The target was a type II secretion system protein GspE N-terminal domain-containing protein from Spirochaetota, possibly a single domain of it.

Target sequence: MGSTAKPTERIGEFLVRIGALTSVQADEVLAAQRKQPGKLFGELAIELGFINDEAVNRYLEAKDKGENLNNG

Starting antibody Fv, with heavy and light chains each numbered sequentially: VH: QVQLQESGPGLVKPSETLSVTCTVSGGSIDFDHYALGWIRQPPGKGLEWIGSIYHGLSTIYNPSLKSRVTISVDTSKNQFSLKLSSVTAADTAVYYCARITMFVKLRRPLTYDLVIRHWGQGTLVTVSS VL: DIQMTQSPSTLSASVGDSVTITCRASQSIDDELAWYQQKPGKAPKLLIYKASTLGSGVPSRFSGSGSGTEFTLTISSLQPDDFATYYCQQSDGGILTFGQGTKLEIK

Here is the predicted structure of the unmutated complex.
């Protein structure tokens, strides 16, 4: 399980997989997002104090790597 | 593998509305830290951002075009579209759709560094009588 | 409104040369600058983001530097494939602004 994201992997799934969030924390972020549907997952996770910007940006960079490998 | 493809009429008459649609394939439209946008390039000239649409369908448009631009999304068709009203010959350009990555900057409030990693192939739209 | 000014507009160079393209912002944009490469008839391709981070699959002969208002793209040991037009781009306030472009031509 490397730092690359799978093509269909969502941000919460990735962050749990790499250990940046626990499953409980990811569920809390999703619950917060349902109450504030105009806010992004990563934004809420940062506001709740679970992660910083580095974790969100790791997901986005990992997603790009996964998509480029599929272009191969 | 996410791909973007523009489609629409290649010729539009002056004063009418230019319309281009971008079809997303290889994945669903996802607004969680991504935006969707339009960029144009007149023949032989530089790139001009037209506008972007974000989660919750909020939009930001280039101030020089704002009064004439509408960007919309149809998630059931996995498409998003550009409409540019009251066109003139100056609107002749290659039109690109884009998926924009929203890298987070830790600030108060949070801000985003917007980077275009995914471009459509582009489609030429000519405004001519 | 942030203006982005590239220099030079056109640059002639030979295979094997090293070249530098500059981009100046009308006000500080921190490190929020991207560089794109565009070949005739093709969509632009991301080279550099966050001023100095290489995009995925981009050769290491491309490098970016700068912060604040002045930024450079350096291409060392030019290859035939590098003759193209280059654009910088900023995104402060959700508004994307491109520089006017630099055409890199074979001498």
């Amino acid at each position: 399980m490397g730092s690359t994201a799978k093509p269909t992997e969502r941000i919460g799934e990735f962050l749990v997989r790499i250990g940046a969030l626990t499953s409980v924390q990811a569920d809390e972020v999703l619950a917060a997002q349902r109450k504030q549907p105009g806010k992004l997952f990563g934004e809420l996770a940062i506001e709740l104090g679970f992660i910083n910007d580095e974790a969100v940006n790791r997901y986005l960079e990992a997603k790009d790597k996964g998509e480029n490998l599929n272009n191969g | 593998q996410v791909q973007l493809q523009e489609s629409g009429p290649g010729l539009v008459k002056p004063s009418e509305t230019l319309s281009v649609t971008c079809t997303v394939s290889g994945g669903s439209i996802d607004f969680d830290h991504y935006a969707l946008g339009w960029i144009r390039q007149p023949p032989g000239k530089g790139l001009e951002w037209i506008g972007s649409i974000y989660h919750g369908l909020s939009t930001i448009y280039n101030p020089s075009l704002k009064s004439r631009v509408t960007i919309s999304v149809d998630t059931s068709k996995n498409q998003f579209s550009l409409k540019l009203s009251s066109v003139t010959a100056a609107d002749t350009a290659v039109y690109y759709c884009a998926r924009i990555t929203m890298f987070v900057k830790l600030r108060r409030p949070l801000t985003y560094d917007l980077v275009i990693r995914h471009w459509g192939q582009g489609t030429l739209v000519t405004v001519s009588s | 409104d942030i203006q982005m000014t590239q220099s030079p507009s056109t640059l002639s160079a030979s295979v094997g040369d090293s070249v530098t393209i500059t981009c100046r912002a009308s006000q500080s944009i921190d490190d929020e600058l991207a560089w794109y490469q565009q070949k005739p008839g093709k969509a632009p391709k991301l080279l550099i983001y966050k001023a100095s981070t290489l995009g995925s699959g981009v050769p290491s002969r491309f490098s970016g530097s700068g912060s604040g208002t002045e930024f450079t793209l350096t291409i060392s040991s030019l290859q035939p494939d590098d003759f193209a037009t280059y654009y910088c781009q900023q995104s402060d306030g959700g508004i994307l602004t491109f520089g006017q472009g630099t055409k890199l031509e074979i001498k």

All structures and binding effects reported here were predicted, and none were measured.

## Mutant 1

The mutant with heavy D30N and Y112G behaved in the model as a poorer binder than the template, the best design so far and here the starting Fv. Heavy D30 had formed a salt bridge with target R10, whereas neutral asparagine only grazed target R10, Y59 and K63. Glycine removed the ring that had rested on target L40. Heavy D32 took over the R10 bridge but left target F41. The template was kept.

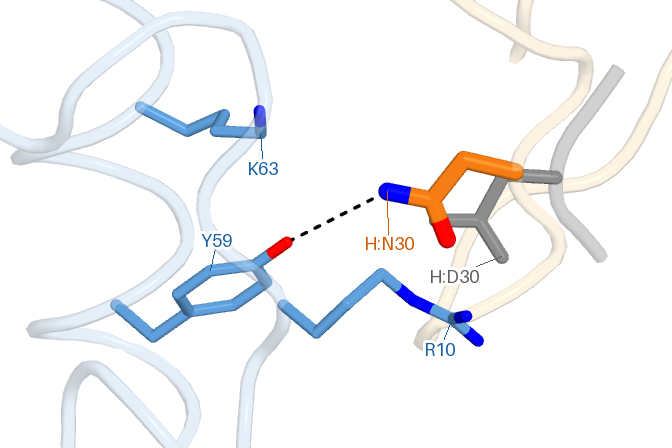
Heavy D30N near target R10, Y59 and K63, with the old side chain gray, the new one orange and target residues blue. Each close-up shows one of several predicted models, with close polar atoms joined by dashes; the discussion ignores those that don't recur across predictions.

## Mutant 2

Heavy T101E with L106V likely made a poorer binder than the template. The shorter valine still reached target D53 but no longer I46. Glutamate kept threonine's contact with target L60, though a charge may sit poorly against leucine. Heavy D32 again lost target F41. Neither substitution was retained.

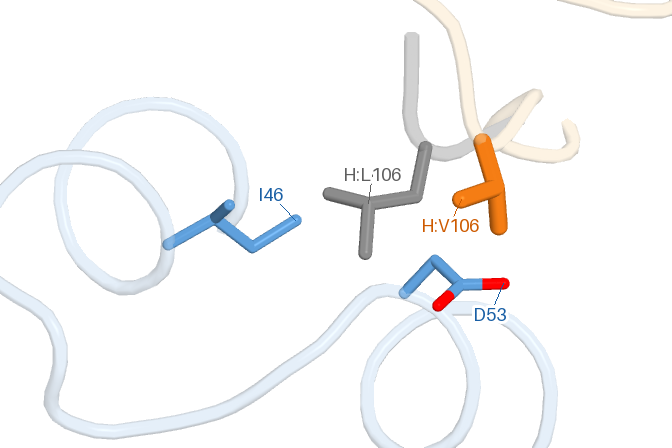
Heavy L106V beside target I46 and D53.

## Mutant 3

For heavy H33Y with F103Y, the computed verdict was destabilizing for binding. Heavy H33 had nestled against target L40, G42, V56 and L60, hydrogen-bonding to the G42 backbone. Tyrosine kept that bond and added one to the target E43 backbone, but fitted less closely against G42. Heavy D32 and Y34 lost contacts too, suggesting that the larger ring displaced its loop. Heavy Y103 held target N57 and L60 but not E61.

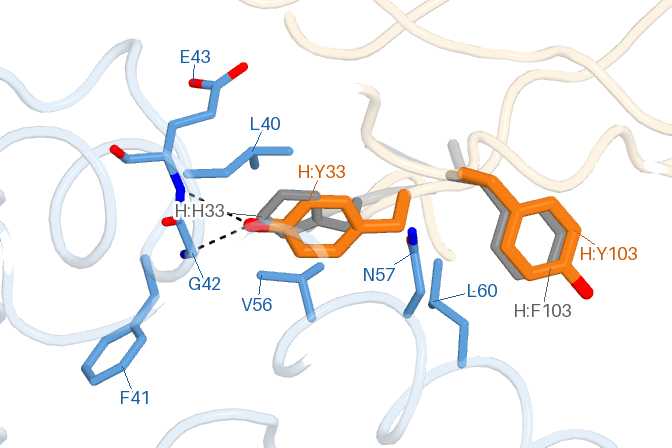
Heavy H33Y and F103Y among target L40, G42, E43, V56, N57 and L60.

## Mutant 4

With heavy F103N and R117Y engineered in, the target was predicted to find the antibody a far looser partner. Heavy F103 had covered target N57, L60 and E61, while heavy R117 had salt-bridged target D64 and hydrogen-bonded to the L60 backbone. The mutant could not be placed reliably, so its contacts were unknown. Losing a broad nonpolar face and a charge pair together was a plausible cause.

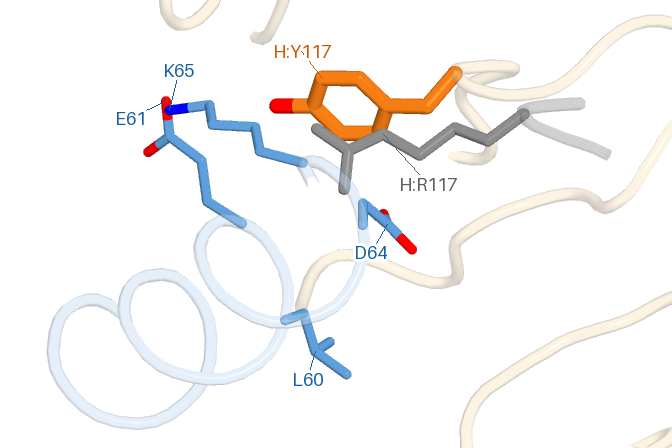
Heavy R117Y near target L60, E61, D64 and K65.

## Mutant 5

Once heavy Y34H and F103N were in the sequence, predicted affinity was lower. Histidine contacted target K63 instead of L60, and asparagine only brushed target N57 and L60, so L60 lost much of its aromatic cover. Heavy D30 also switched its salt bridge from target R10 to K63. Since mutant 4 shared F103N and fell further, R117Y appeared costlier than Y34H in that background.

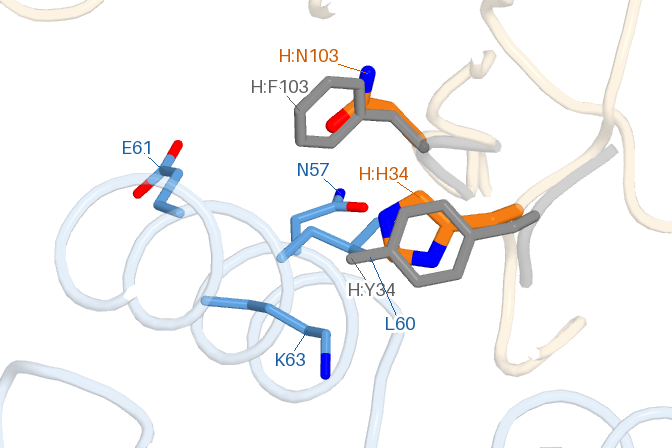
Heavy F103N and Y34H near target N57, L60, E61 and K63.

## Mutant 6

As for heavy D32M with H33Q, the antibody ended up binding far worse in the prediction. Heavy D32 had lain against target F41 and hydrogen-bonded to its backbone and to target Q33. Methionine could hardly replace those polar bonds, and glutamine lacked the ring that had fitted beside target G42. No trustworthy complex emerged, so these explanations remained inferences.

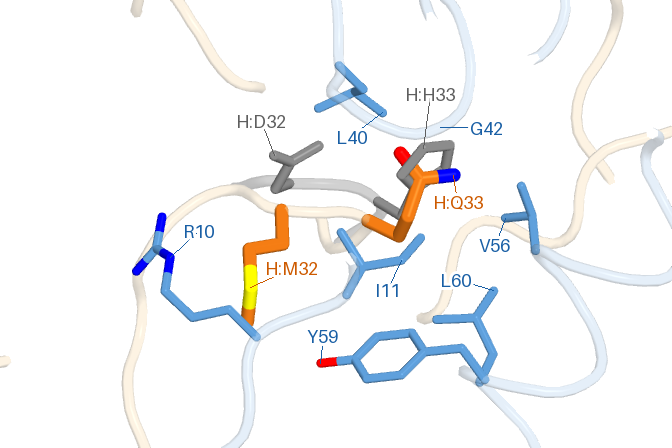
Heavy H33Q and D32M near target R10, I11, L40, G42, V56 and L60.

## Mutant 7

The mutant with heavy F31V and D32L behaved in the model as a severely compromised binder. Its position on the target was unresolved. Heavy F31 had made only glancing contact with target L40, so suspicion fell mainly on heavy 32, where leucine resembled aspartate in shape but could not accept hydrogen bonds. A role for F31 in shaping the loop was not excluded.

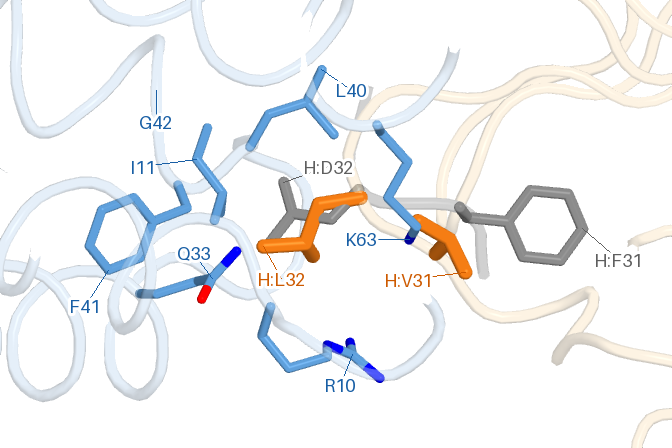
Heavy D32L and F31V, laid onto the template's pose, near target R10, Q33, L40 and F41.

## Mutant 8

Heavy F103Y with L106Q likely made a better binder than the template. Glutamine kept leucine's contacts with target I46 and D53, reached N52, and added backbone-mediated hydrogen bonds with D53. A long side chain with a polar tip seemed to suit this partly polar edge. Tyrosine held target N57 and L60, as in mutant 3, making L106Q the likelier contributor, though it was never tested alone. Light S56 gained a hydrogen bond to target D64, while heavy R117 lost its bond to the target L60 backbone. This mutant became the template.

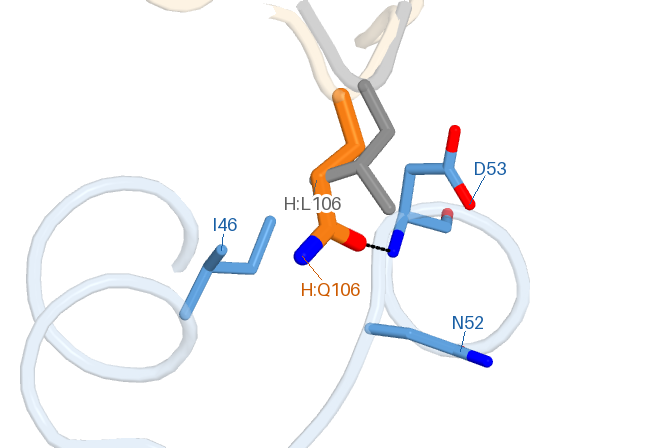
Heavy L106Q beside target I46, N52 and D53.

## Mutant 9

For heavy D32Y with H55L, the computed verdict was strongly destabilizing for binding. Tyrosine hydrogen-bonded to target R10 but gave up Q33 and F41, probably being too large for aspartate's niche. Leucine retained histidine's contact with target L40 and lost G38. Both substitutions were dropped.

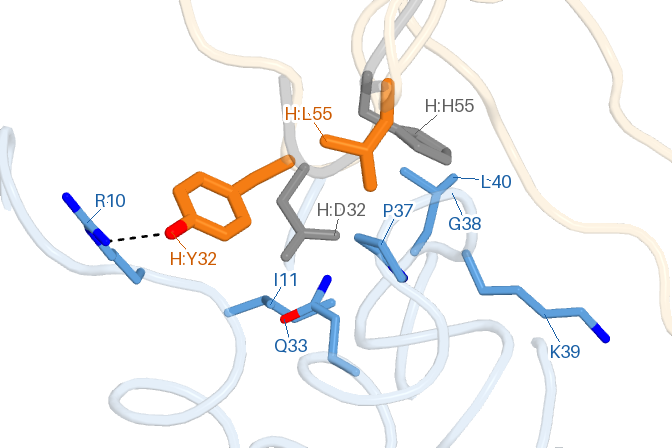
Heavy H55L and D32Y near target R10, Q33, G38 and L40.

## Mutant 10

With heavy Y103P and Y112F introduced, the target was expected to find the antibody a much looser partner. No dependable binding geometry was obtained. Proline removed the ring over target N57 and L60 and may have distorted CDR-H3. Phenylalanine lacked the hydroxyl of heavy Y112, which in this template hydrogen-bonded to target E43 while resting on L40.

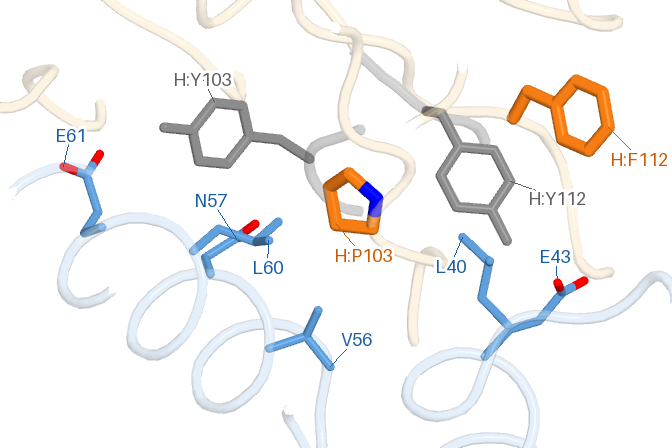
Heavy Y103P and Y112F near target L40, E43, N57 and L60.

## Mutant 11

Once heavy R99T and Y103L were in place, predicted affinity was far lower. Threonine could not reproduce the salt bridge from heavy R99 to target E67. Leucine, although hydrophobic, offered no flat face for target N57 and L60. The modelled complex was too uncertain to show which loss mattered more.

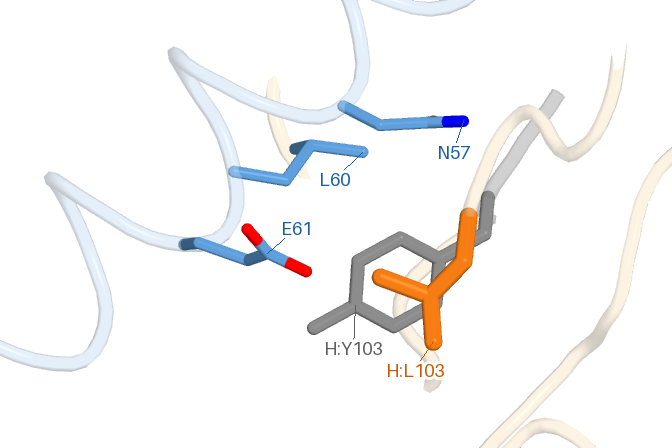
Heavy Y103L, laid onto the template's pose, beside target N57, L60 and E61.

## Mutant 12

As for heavy G26Y with D32S, the antibody ended up with weaker predicted binding. Heavy 26 stayed clear of the target with either residue. Serine merely skimmed target I11 and L40, without aspartate's bonds to Q33 and F41, so being small and polar was apparently not enough. Heavy M102 and Y112 also lost target L40, and heavy R99 approached the similarly positive target K63.

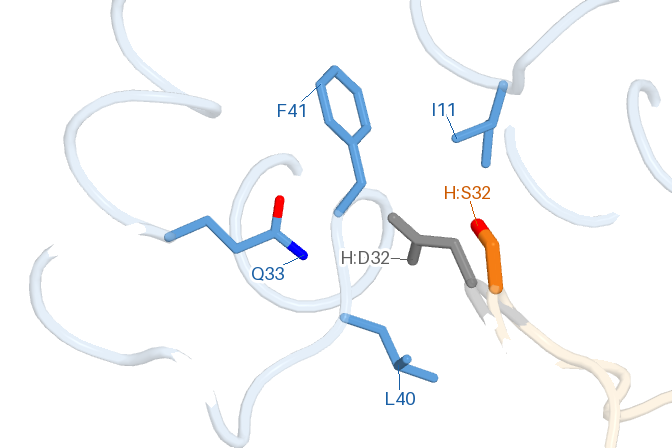
Heavy D32S near target I11, Q33, L40 and F41.

## Mutant 13

The mutant with heavy D32G and light Y49E behaved in the model as a much poorer binder. Glycine left only a faint contact with target L40 in place of the bonds to Q33 and F41. Light Y49 had hydrogen-bonded to target E61, whereas glutamate made no lasting contact, perhaps because the negative charges repelled. The template stayed unchanged.

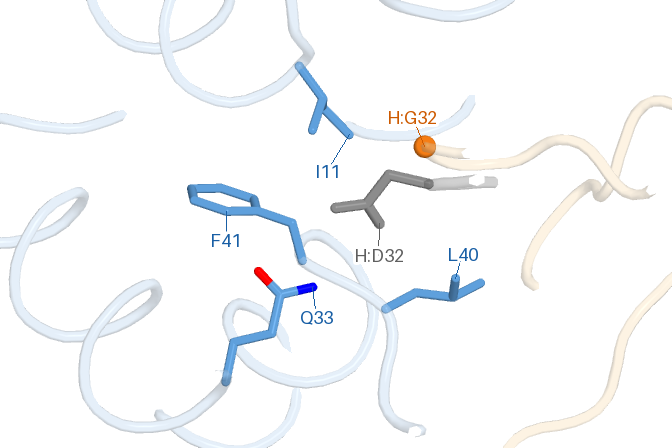
Heavy D32G near target I11, Q33, L40 and F41.

## Mutant 14

Heavy G26L with Y112W likely made a poorer binder than the template. Leucine added a contact with target N71, near the chain end, where it may have counted for little. Tryptophan still covered target L40 but lost tyrosine's hydrogen bond to E43. Light S56 also lost its bond to target D64.

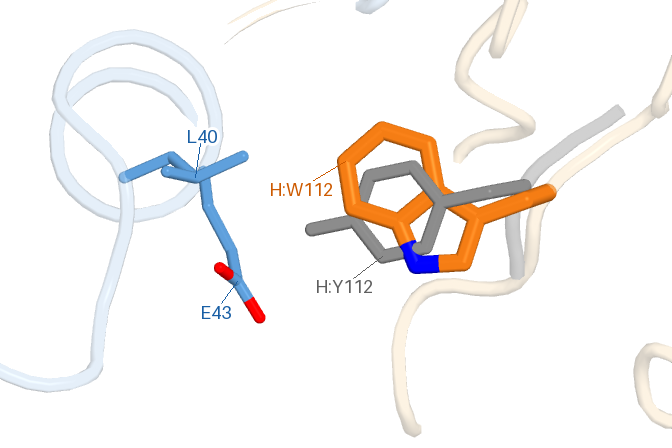
Heavy Y112W beside target L40 and E43.

## Mutant 15

For heavy L57G with L110I, the computed verdict was stabilizing for binding. Heavy 57, in CDR-H2, had no persistent contact before or after, and isoleucine met target E43 and I46 just as leucine had. Heavy H55 even lost target G38. The contacts did not explain the gain, though altered loop conformations might have. Both substitutions entered the template.

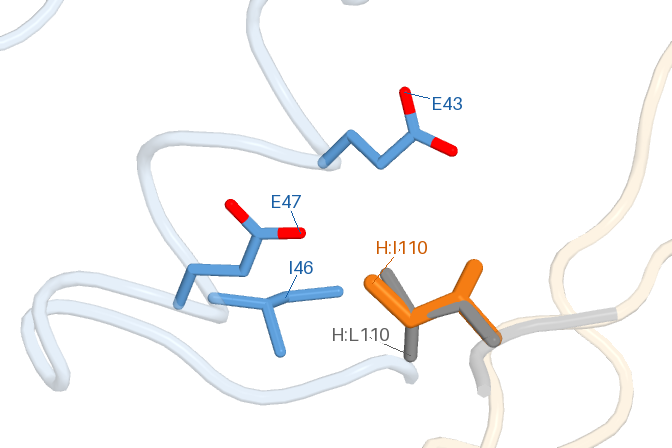
Heavy L110I beside target E43, I46 and E47.

## Mutant 16

With heavy I110K and Y112F engineered in, the target was predicted to find the antibody a looser partner. Lysine formed no salt bridge with the nearby acid, target E43, and abandoned isoleucine's contacts with both E43 and I46. Phenylalanine lay against target L40 and E43 but could not hydrogen-bond. Nonpolar bulk at heavy 110 and a hydroxyl at heavy 112 seemed preferable, so the template was kept.

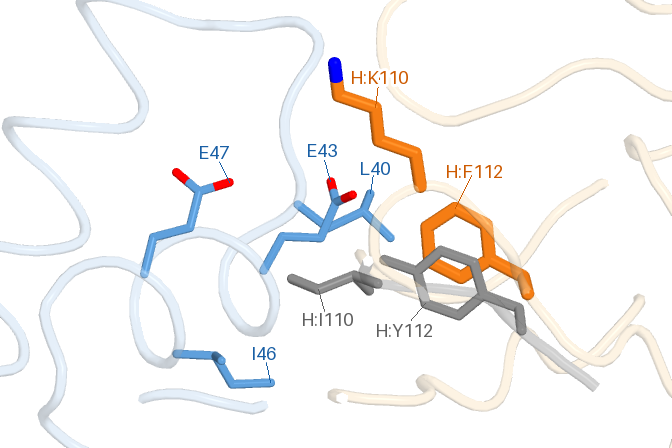
Heavy Y112F and I110K near target L40, E43, I46 and E47.

## Mutant 17

Once heavy H33G and R107K were in the sequence, expected affinity was lower. Glycine vacated histidine's site, losing target G42 and V56 and scarcely reaching L40 and L60. In this template heavy R107 lay along target I46, N52 and D53 and salt-bridged D53. Lysine kept I46 and N52 but missed D53, suggesting that arginine's reach and shape mattered beyond its charge.

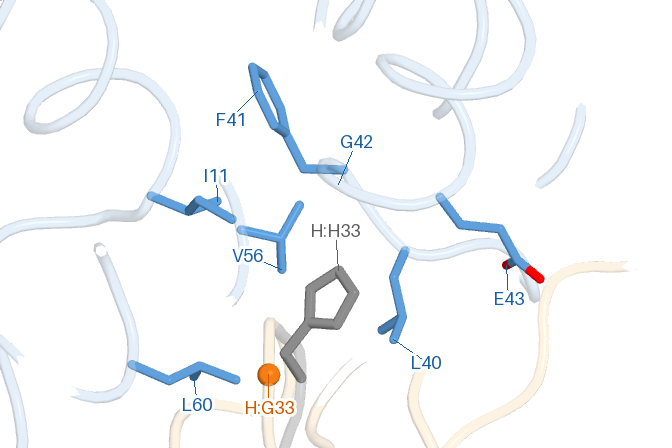
Heavy H33G among target L40, F41, G42, V56 and L60.

## Mutant 18

As for heavy H55W with R117H, the antibody ended up with about the same predicted binding as before. Tryptophan contacted target L40 as histidine had. Heavy H117 replaced the salt bridge to target D64 with a hydrogen bond, which may have been an adequate substitute. Heavy Y103 and light Y49 lost target E61 without an evident net cost. The template was retained.

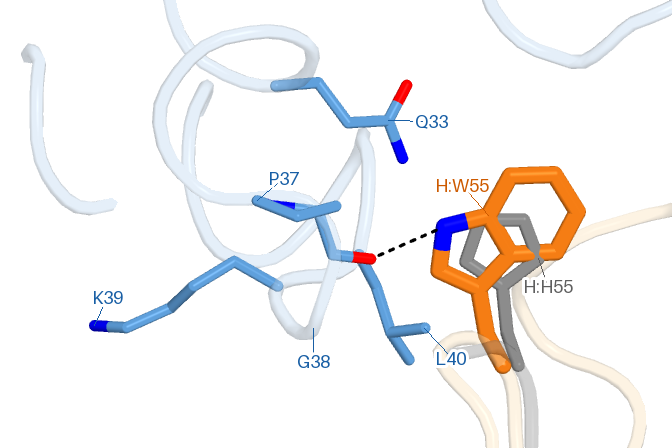
Heavy H55W near target Q33, P37, G38, K39 and L40.

## What the predictions favored

The best design was mutant 15, carrying heavy L57G, F103Y, L106Q and L110I. It was predicted to bind far better than the starting Fv, with a moderately confident interface.

Final sequence: VH: QVQLQESGPGLVKPSETLSVTCTVSGGSIDFDHYALGWIRQPPGKGLEWIGSIYHGGSTIYNPSLKSRVTISVDTSKNQFSLKLSSVTAADTAVYYCARITMYVKQRRPITYDLVIRHWGQGTLVTVSS VL: DIQMTQSPSTLSASVGDSVTITCRASQSIDDELAWYQQKPGKAPKLLIYKASTLGSGVPSRFSGSGSGTEFTLTISSLQPDDFATYYCQQSDGGILTFGQGTKLEIK

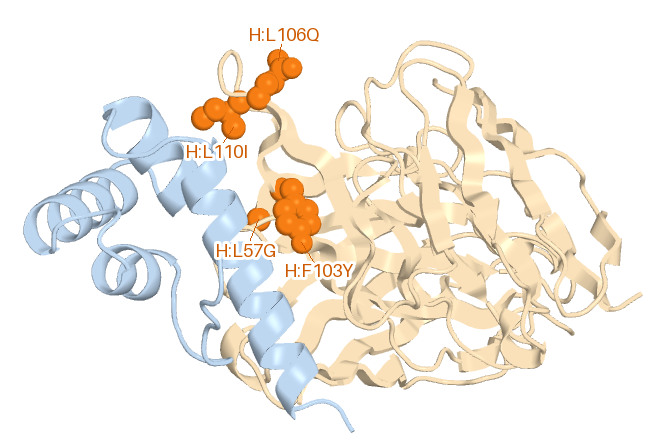
The final complex, with the target pale blue, the binder pale orange and side chains differing from the start as orange spheres.

Because substitutions came in pairs, preferences at single positions were inferred. The predictions favored aspartate at heavy 32, bonded to target Q33 and the F41 backbone, and histidine at heavy 33, fitted among target L40, G42, V56 and L60. Every mutant that replaced either fared worse.

In CDR-H3, they favored an aromatic ring at heavy 103 over target N57 and L60, a branched hydrophobic residue at heavy 110 against target I46, and tyrosine at heavy 112 to cover target L40 and bond to E43. Glutamine at heavy 106 accompanied a gain, although in the final model it was heavy R107 that occupied target I46, N52 and D53.

Around this core, the favored designs paired heavy D30, R99 and R107 with target R10, E67 and D53, respectively. Target D64 accepted either arginine or, alongside heavy H55W, histidine at heavy 117. The changes to avoid, by these predictions, were replacing heavy D32 or H33, removing the ring at heavy 103 or the hydroxyl at heavy 112, and putting charges at heavy 101, heavy 110 or light 49.